# Mutating a minibinder against an HNH/Endo VII nuclease toxin domain

Our starting design was a helical minibinder of 75 residues, modelled against the strands and neighbouring loop of its target, an HNH/Endo VII superfamily nuclease toxin domain-containing protein from Pseudomonadota.

The target sequence: MAGCPGTKNKKTTYEGKSRRDALRQAKRDAGIPNNQQPFEISRVDLGDGYGGNIRNAKGVPVQTRQYHYRDKQGSVVVIQEHSLGHSKATPLHGAEPHFNVRPVDKVNGKILDTGSVPDTHGHYNFPLGM

The starting binder: QSEARRYKRELFAPGGNEFLRRIFRNTGLDKSDVEQDFELWLERNPDASRRQARRRMIEIMGDYGFDEDYVAKNL

Every structure here was computed, and every binding outcome is a prediction from those models, with nothing measured.

Binder T27 lay against target F39 and made a backbone hydrogen bond with target I41, which binder L29 also touched. Binder D33 formed salt bridges with target R43 and R65, while binder D37 and Y64 met target H86. Further along, binder D63 paired with target R19, and binder F66, D67 and Y70 covered the target loop around Q37.

Mutations always refer to the binder. We compared each mutant with the template, meaning the best design up to that point.

## E59Q/Y70I

With E59Q/Y70I, the predicted interaction with the target suffered badly. Binder E59, in helix 4, had no steady contact, while Y70, in helix 5, had rested on target Q37. Removing that broad ring could have cost some packing, but the mutant had no reliable pose in which to check.

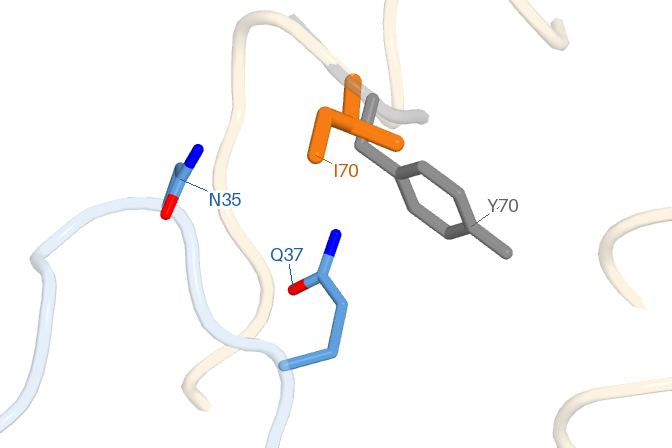
Y70I is shown near target N35 and Q37, with the old side chain in gray, the new one in orange and target residues in blue. These views use one predicted model apiece and draw its polar contacts as dashes; the discussion ignores those that don't recur across predictions.

## D33H/Y64H

Given D33H/Y64H, we expected the mutant to fall far short of the template in binding, and it could not be placed with confidence. Histidine lacks the negative charge that paired binder D33, in helix 3, with target R43 and R65. It also offers less surface than binder Y64 had laid on target R65 and H86. Either loss could have mattered.

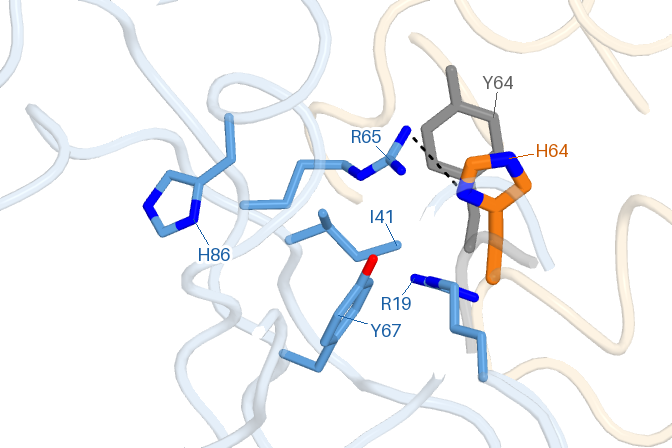
Y64H is shown with target R19, I41, R65, Y67 and H86.

## L29I/Y70K

The L29I/Y70K mutant was predicted to lose much of its affinity, and its position was uncertain. Isoleucine moved a branch closer to the backbone in the binder loop touching target I41. Lysine replaced the ring on target Q37 with a positive charge, perhaps unwelcome near such a basic surface.

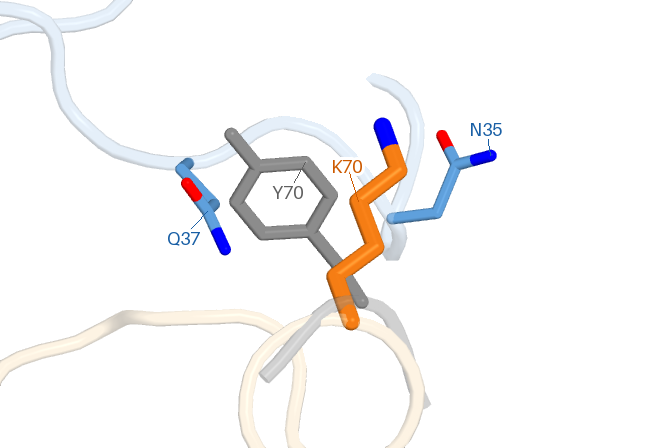
Y70K appears beside target N35 and Q37.

## T27S/D33E

As for T27S/D33E, predicted binding suffered. Binder S27, in helix 2, kept the backbone hydrogen bond to target I41 but, lacking threonine's methyl group, no longer packed on target F39. Binder E33 still bridged target R43 and R65. That pointed toward the lost packing, although the longer acid may also have had a cost.

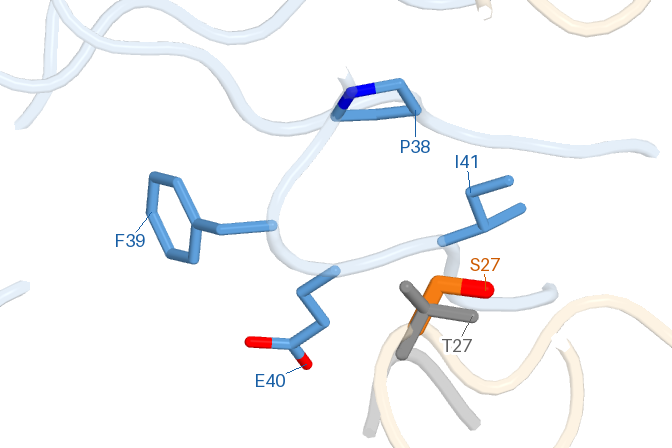
T27S is drawn with target P38, F39, E40 and I41.

## E68K/Y70H

The modelled interaction suffered heavily with E68K/Y70H, and no dependable pose emerged. Binder E68, in helix 5, had only grazed target R20, but lysine would bring a like charge toward that arginine. Histidine also put a smaller, more polar ring where binder Y70 had met target Q37.

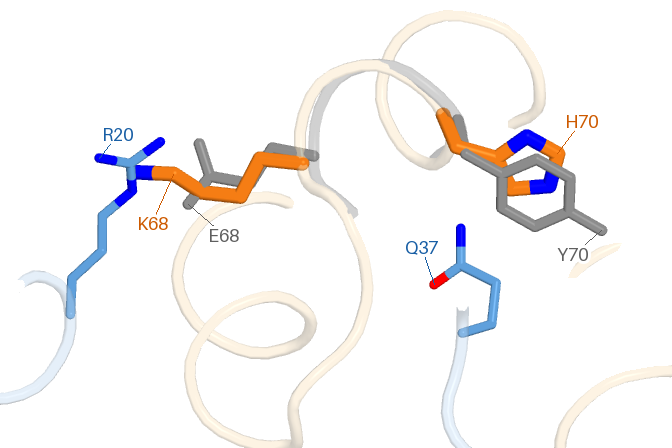
Y70H and E68K are shown with target R20 and Q37.

## L29Y/Y64R/D67T/Y70S

With L29Y/Y64R/D67T/Y70S, binding was expected to fall well below the template's, and the complex was unresolved. These binder positions had touched target I41, R65 and H86, N35 and Q37, and Q37, respectively. An arginine beside target R65 suggested repulsion, but with so much changed we could not single out a cause.

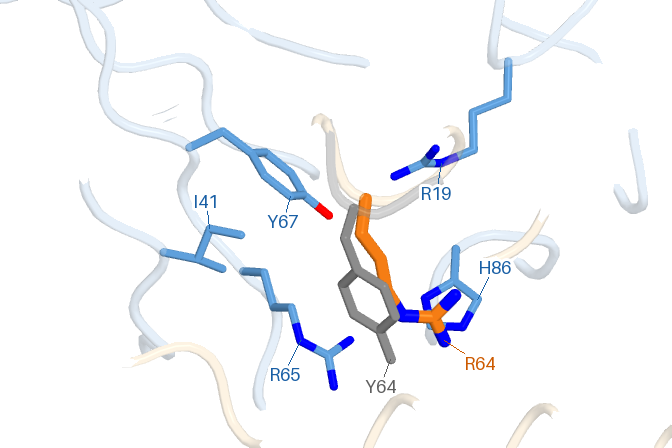
Y64R, with the mutant laid onto the earlier design's pose, is shown among target R19, I41, R65, Y67 and H86.

## D63S/F66H

The D63S/F66H mutant was computed to lose affinity. Binder S63, in helix 4, still hydrogen-bonded to target R19 and now packed on target R20, but the salt bridge was gone. Binder F66 had spanned target Q37, P38 and I41 from its loop; histidine hydrogen-bonded to Q37 and stayed on P38 but left I41.

Elsewhere, binder T27 shifted from target F39 onto I41, binder Q36 reached target H86, and binder Y64 reached target R19. These gains apparently did not make up for the lost charge pairing and nonpolar packing.

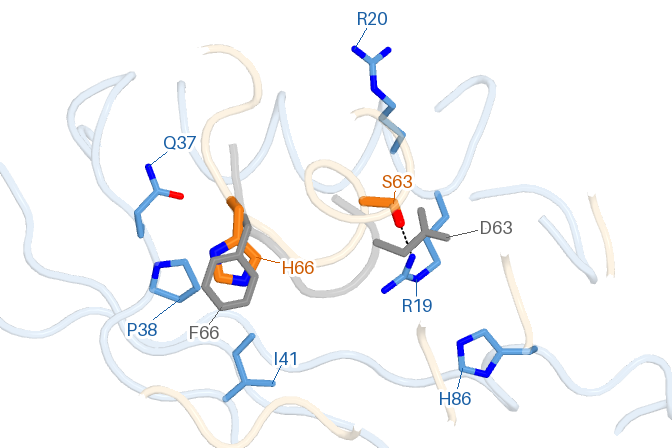
F66H and D63S are drawn with target R19, R20, Q37, P38, I41 and H86.

## Y64H/Y70T

For Y64H/Y70T, predicted binding dropped sharply, leaving no trustworthy pose. Both binder tyrosines gave way to smaller residues, plausibly thinning the packing on target R65 and H86 at one site and target Q37 at the other.

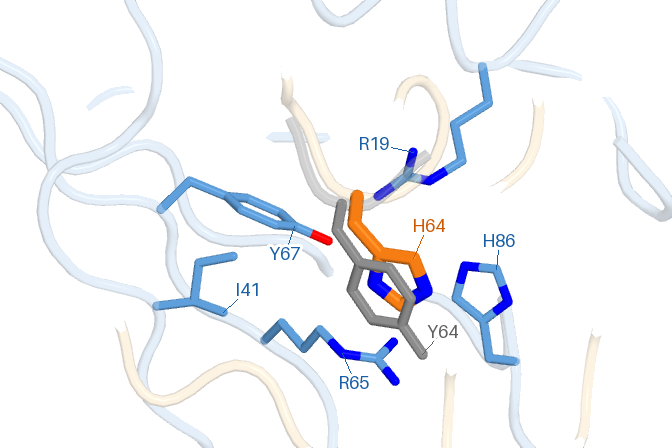
Y64H sits among target R19, I41, R65, Y67 and H86.

## Y64M/Y70Q

The predicted interaction also suffered greatly with Y64M/Y70Q, and placement was again uncertain. Methionine is nonpolar, but lacks the flat ring and hydroxyl of binder Y64, which had packed on target R65 and hydrogen-bonded to target H86. Glutamine removed the ring over target Q37 at the same time, so the effects could not be separated.

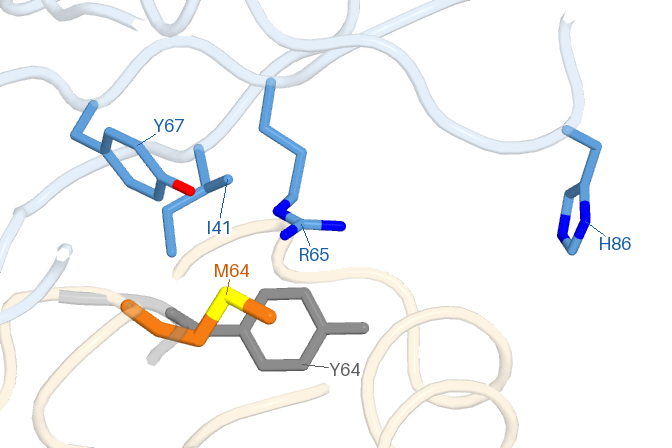
Y64M is shown with target I41, R65, Y67 and H86.

## E59F/D67E

Given E59F/D67E, the mutant was expected to bind less well than the template. Yet binder F59 gained packing on target H86. In the loop before helix 5, binder E67 kept aspartate's contact with target N35 and backbone hydrogen bond to Q37, adding packing on Q37 and salt bridges with target R24 and K27. The contacts did not explain the decline.

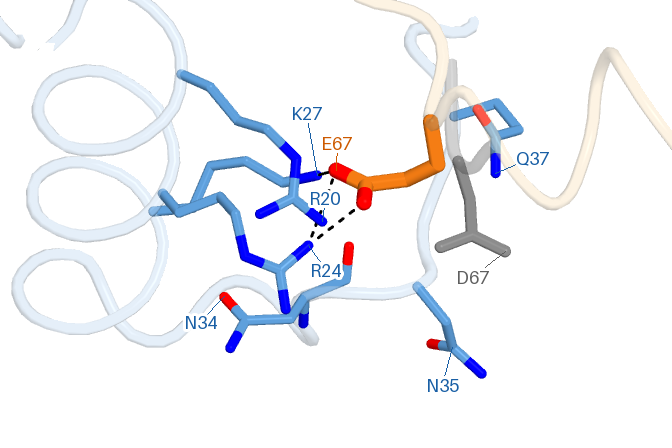
D67E is drawn with target R20, R24, K27, N34, N35 and Q37.

## T27S/L29I

The T27S/L29I mutant was predicted to lose a great deal of affinity. Binder S27 kept its backbone hydrogen bond, and both new residues packed on target I41, but the contact with target F39 disappeared. Binder D33 lost its salt bridge to target R65, while binder D69 gained one to target R20. Small changes in shape may have shifted how the binder sat on the strands.

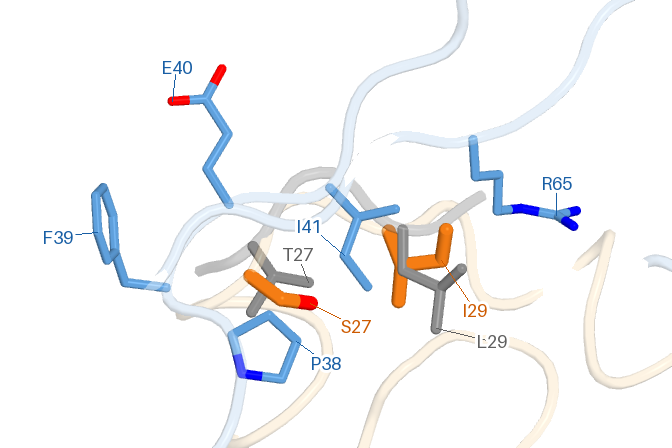
T27S and L29I appear with target P38, F39, E40, I41 and R65.

## D37R/A72E

With D37R/A72E, computed binding suffered severely, and no convincing pose remained. Binder D37, in helix 3, had packed on and hydrogen-bonded to target H86. Arginine brought bulk and positive charge near target R65, a likelier problem than the mutation at binder A72, which had no steady contact.

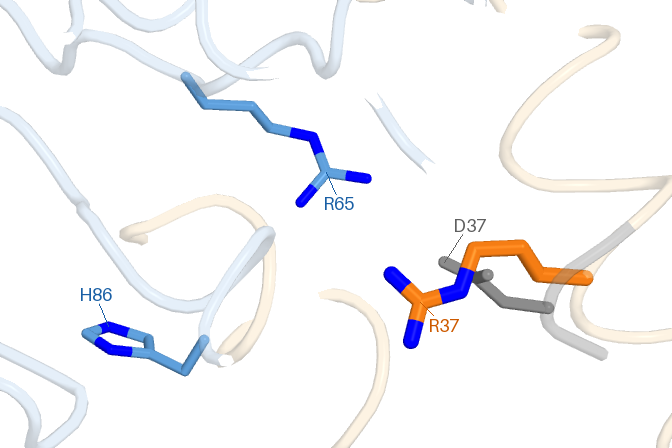
D37R is shown beside target R65 and H86.

## L29M/E59Q/D67S/Y70I

The modelled interaction benefited from L29M/E59Q/D67S/Y70I, and this mutant became the template. Binder M29, longer and more flexible than leucine, kept target I41 and also reached target R65. Binder S67 retained aspartate's contacts and added a hydrogen bond to the backbone of target N34. Binder I70 packed on target N35 as well as Q37, while binder Q59 made no steady contact.

Binder I23 and T27 gained packing on target Q37 and I41, respectively, and the backbone of binder G65 bonded to target K27. Binder D63 lost its salt bridge to target R19.

Recall that E59Q/Y70I alone had fared very poorly. Adding L29M and D67S reversed that prediction, though we could not divide the credit between them. Tyrosine at binder position 70 was evidently replaceable in the right company.

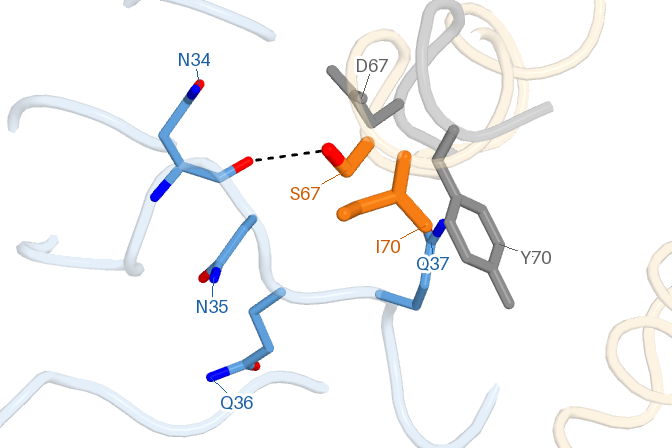
D67S and Y70I are drawn with target N34, N35, Q36 and Q37.

## I23T/E43A

Given I23T/E43A, the mutant was expected to surpass the template in binding, and we carried both mutations forward. Binder T23, in helix 2, only brushed target Q37, where isoleucine had packed. Binder position 43, in helix 3, had no steady contact before or after. Binder T27 gained packing on target P38, hinting at a slight resettling, but the contacts offered no clear explanation.

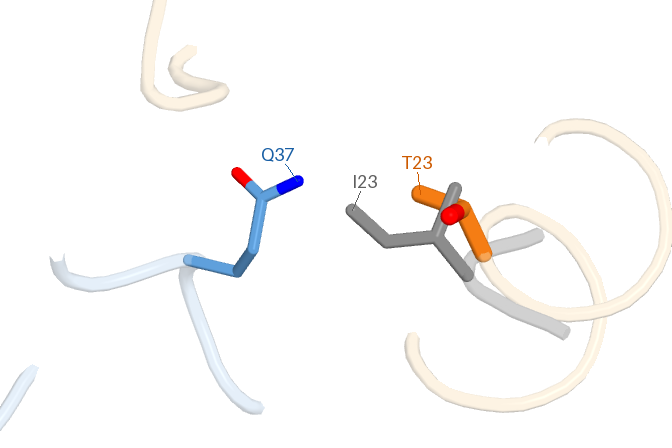
I23T is shown next to target Q37.

## Q52E/R54K

The Q52E/R54K mutant was predicted to keep about the same affinity, so the template stayed. Both positions lay in binder helix 4, and neither the old nor the new residues steadily touched the target. Extra negative charge away from the interface seemed to offer little.

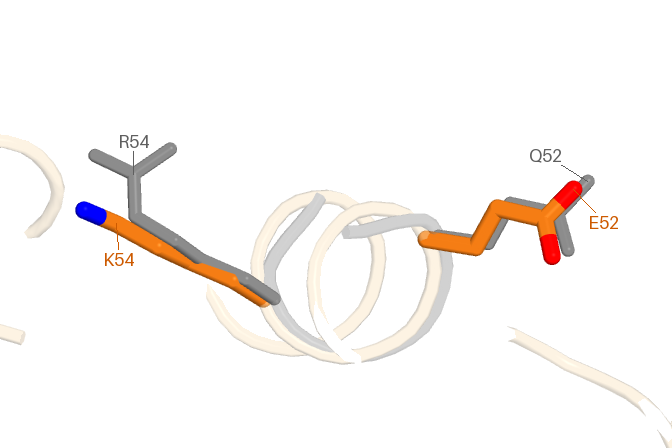
Q52E and R54K are shown with no target residue close enough to draw.

## D33A/E68Y

As for D33A/E68Y, predicted binding suffered greatly, with no reliable placement. In this template, binder E68 formed a salt bridge with target R20, and binder D33 bridged target R43 and R65. Neutral replacements could sustain none of these pairings, which probably weakened separate parts of the interface at once.

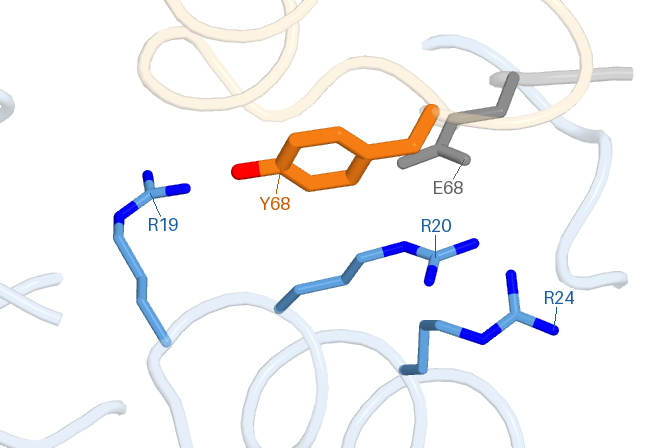
E68Y appears with target R19, R20 and R24.

## F19Q/M29L

With F19Q/M29L, the predicted interaction deteriorated sharply, and the pose was uncertain. Returning to leucine probably gave up binder M29's reach to target R65. Binder F19, in helix 2, had hardly touched target Q37, but a polar replacement might have disturbed the binder's own packing. This was therefore no clean test of methionine.

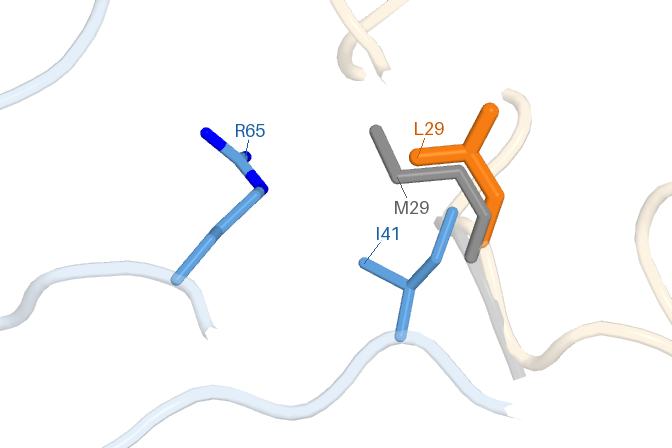
M29L, with the mutant laid onto the earlier design's pose, is shown beside target I41 and R65.

## E68D/D69S

Given E68D/D69S, the mutant was expected to outdo the template in binding, and it took its place. The shorter acid at binder position 68 switched its salt bridge from target R20 to R24. Binder D69 had grazed target N34, and serine lightly touched both N34 and N35.

Binder D30 gained salt bridges with target R43 and R65, although binder T27 left target P38 and binder R56 came close to the like-charged target R20. Better charge pairing overall may explain the gain, but neither mutation was tested alone.

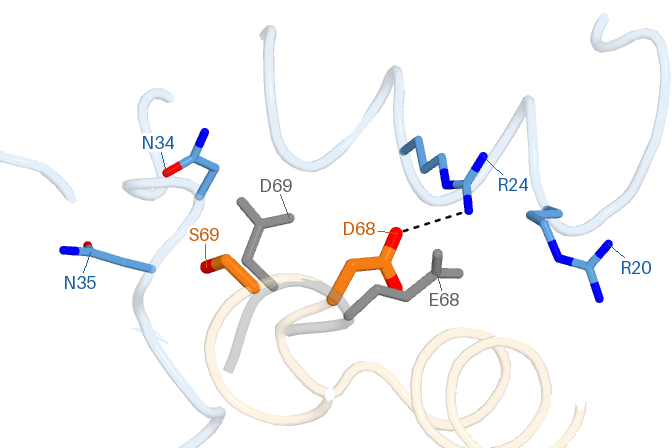
E68D and D69S are drawn with target R20, R24, N34 and N35.

## The resulting design

That mutant was our overall best, carrying I23T/L29M/E43A/E59Q/D67S/E68D/D69S/Y70I. It had a confidently modelled interface and was predicted to bind far better than the start.

Its sequence: QSEARRYKRELFAPGGNEFLRRTFRNTGMDKSDVEQDFELWLARNPDASRRQARRRMIQIMGDYGFSDSIVAKNL

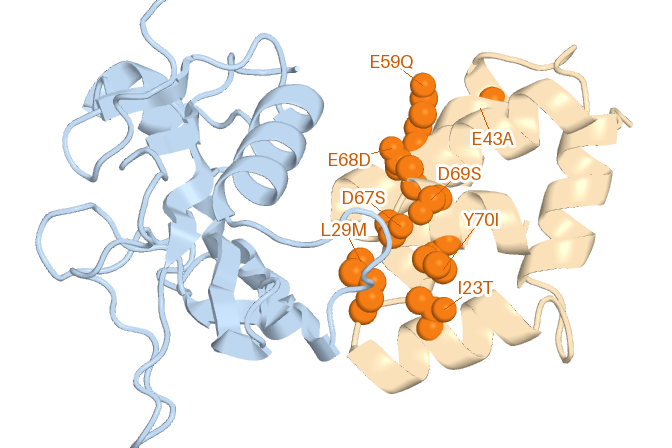
The whole final complex is shown with the target in pale blue, the binder in pale orange and side chains that differ from the start as orange spheres.

## What this target wants from a binder

The predictions favored acids facing the target's arginines. Binder D30 and D33 ended up paired with target R43 and R65, binder D63 with target R20, and binder D68 with target R24.

They also favored close packing along the target strands and loop: binder T27 and M29 on target I41, binder Y64 on target R65, and binder F66 across target Q37, P38 and I41. Backbone hydrogen bonds from binder T27, G65 and S67 held the same region. At target N34 to Q37, the favored combination was a small polar serine at binder position 67 and a compact nonpolar isoleucine at 70, alongside M29.

The predictions argued against removing the acid at binder position 33 or 68, placing positive charge near the target's arginines, using serine at 27 or isoleucine at 29, and replacing the aromatic residue at 64 or 66. Each of those warnings came from combined mutations, so context matters, and extra contacts alone did not guarantee better predicted binding.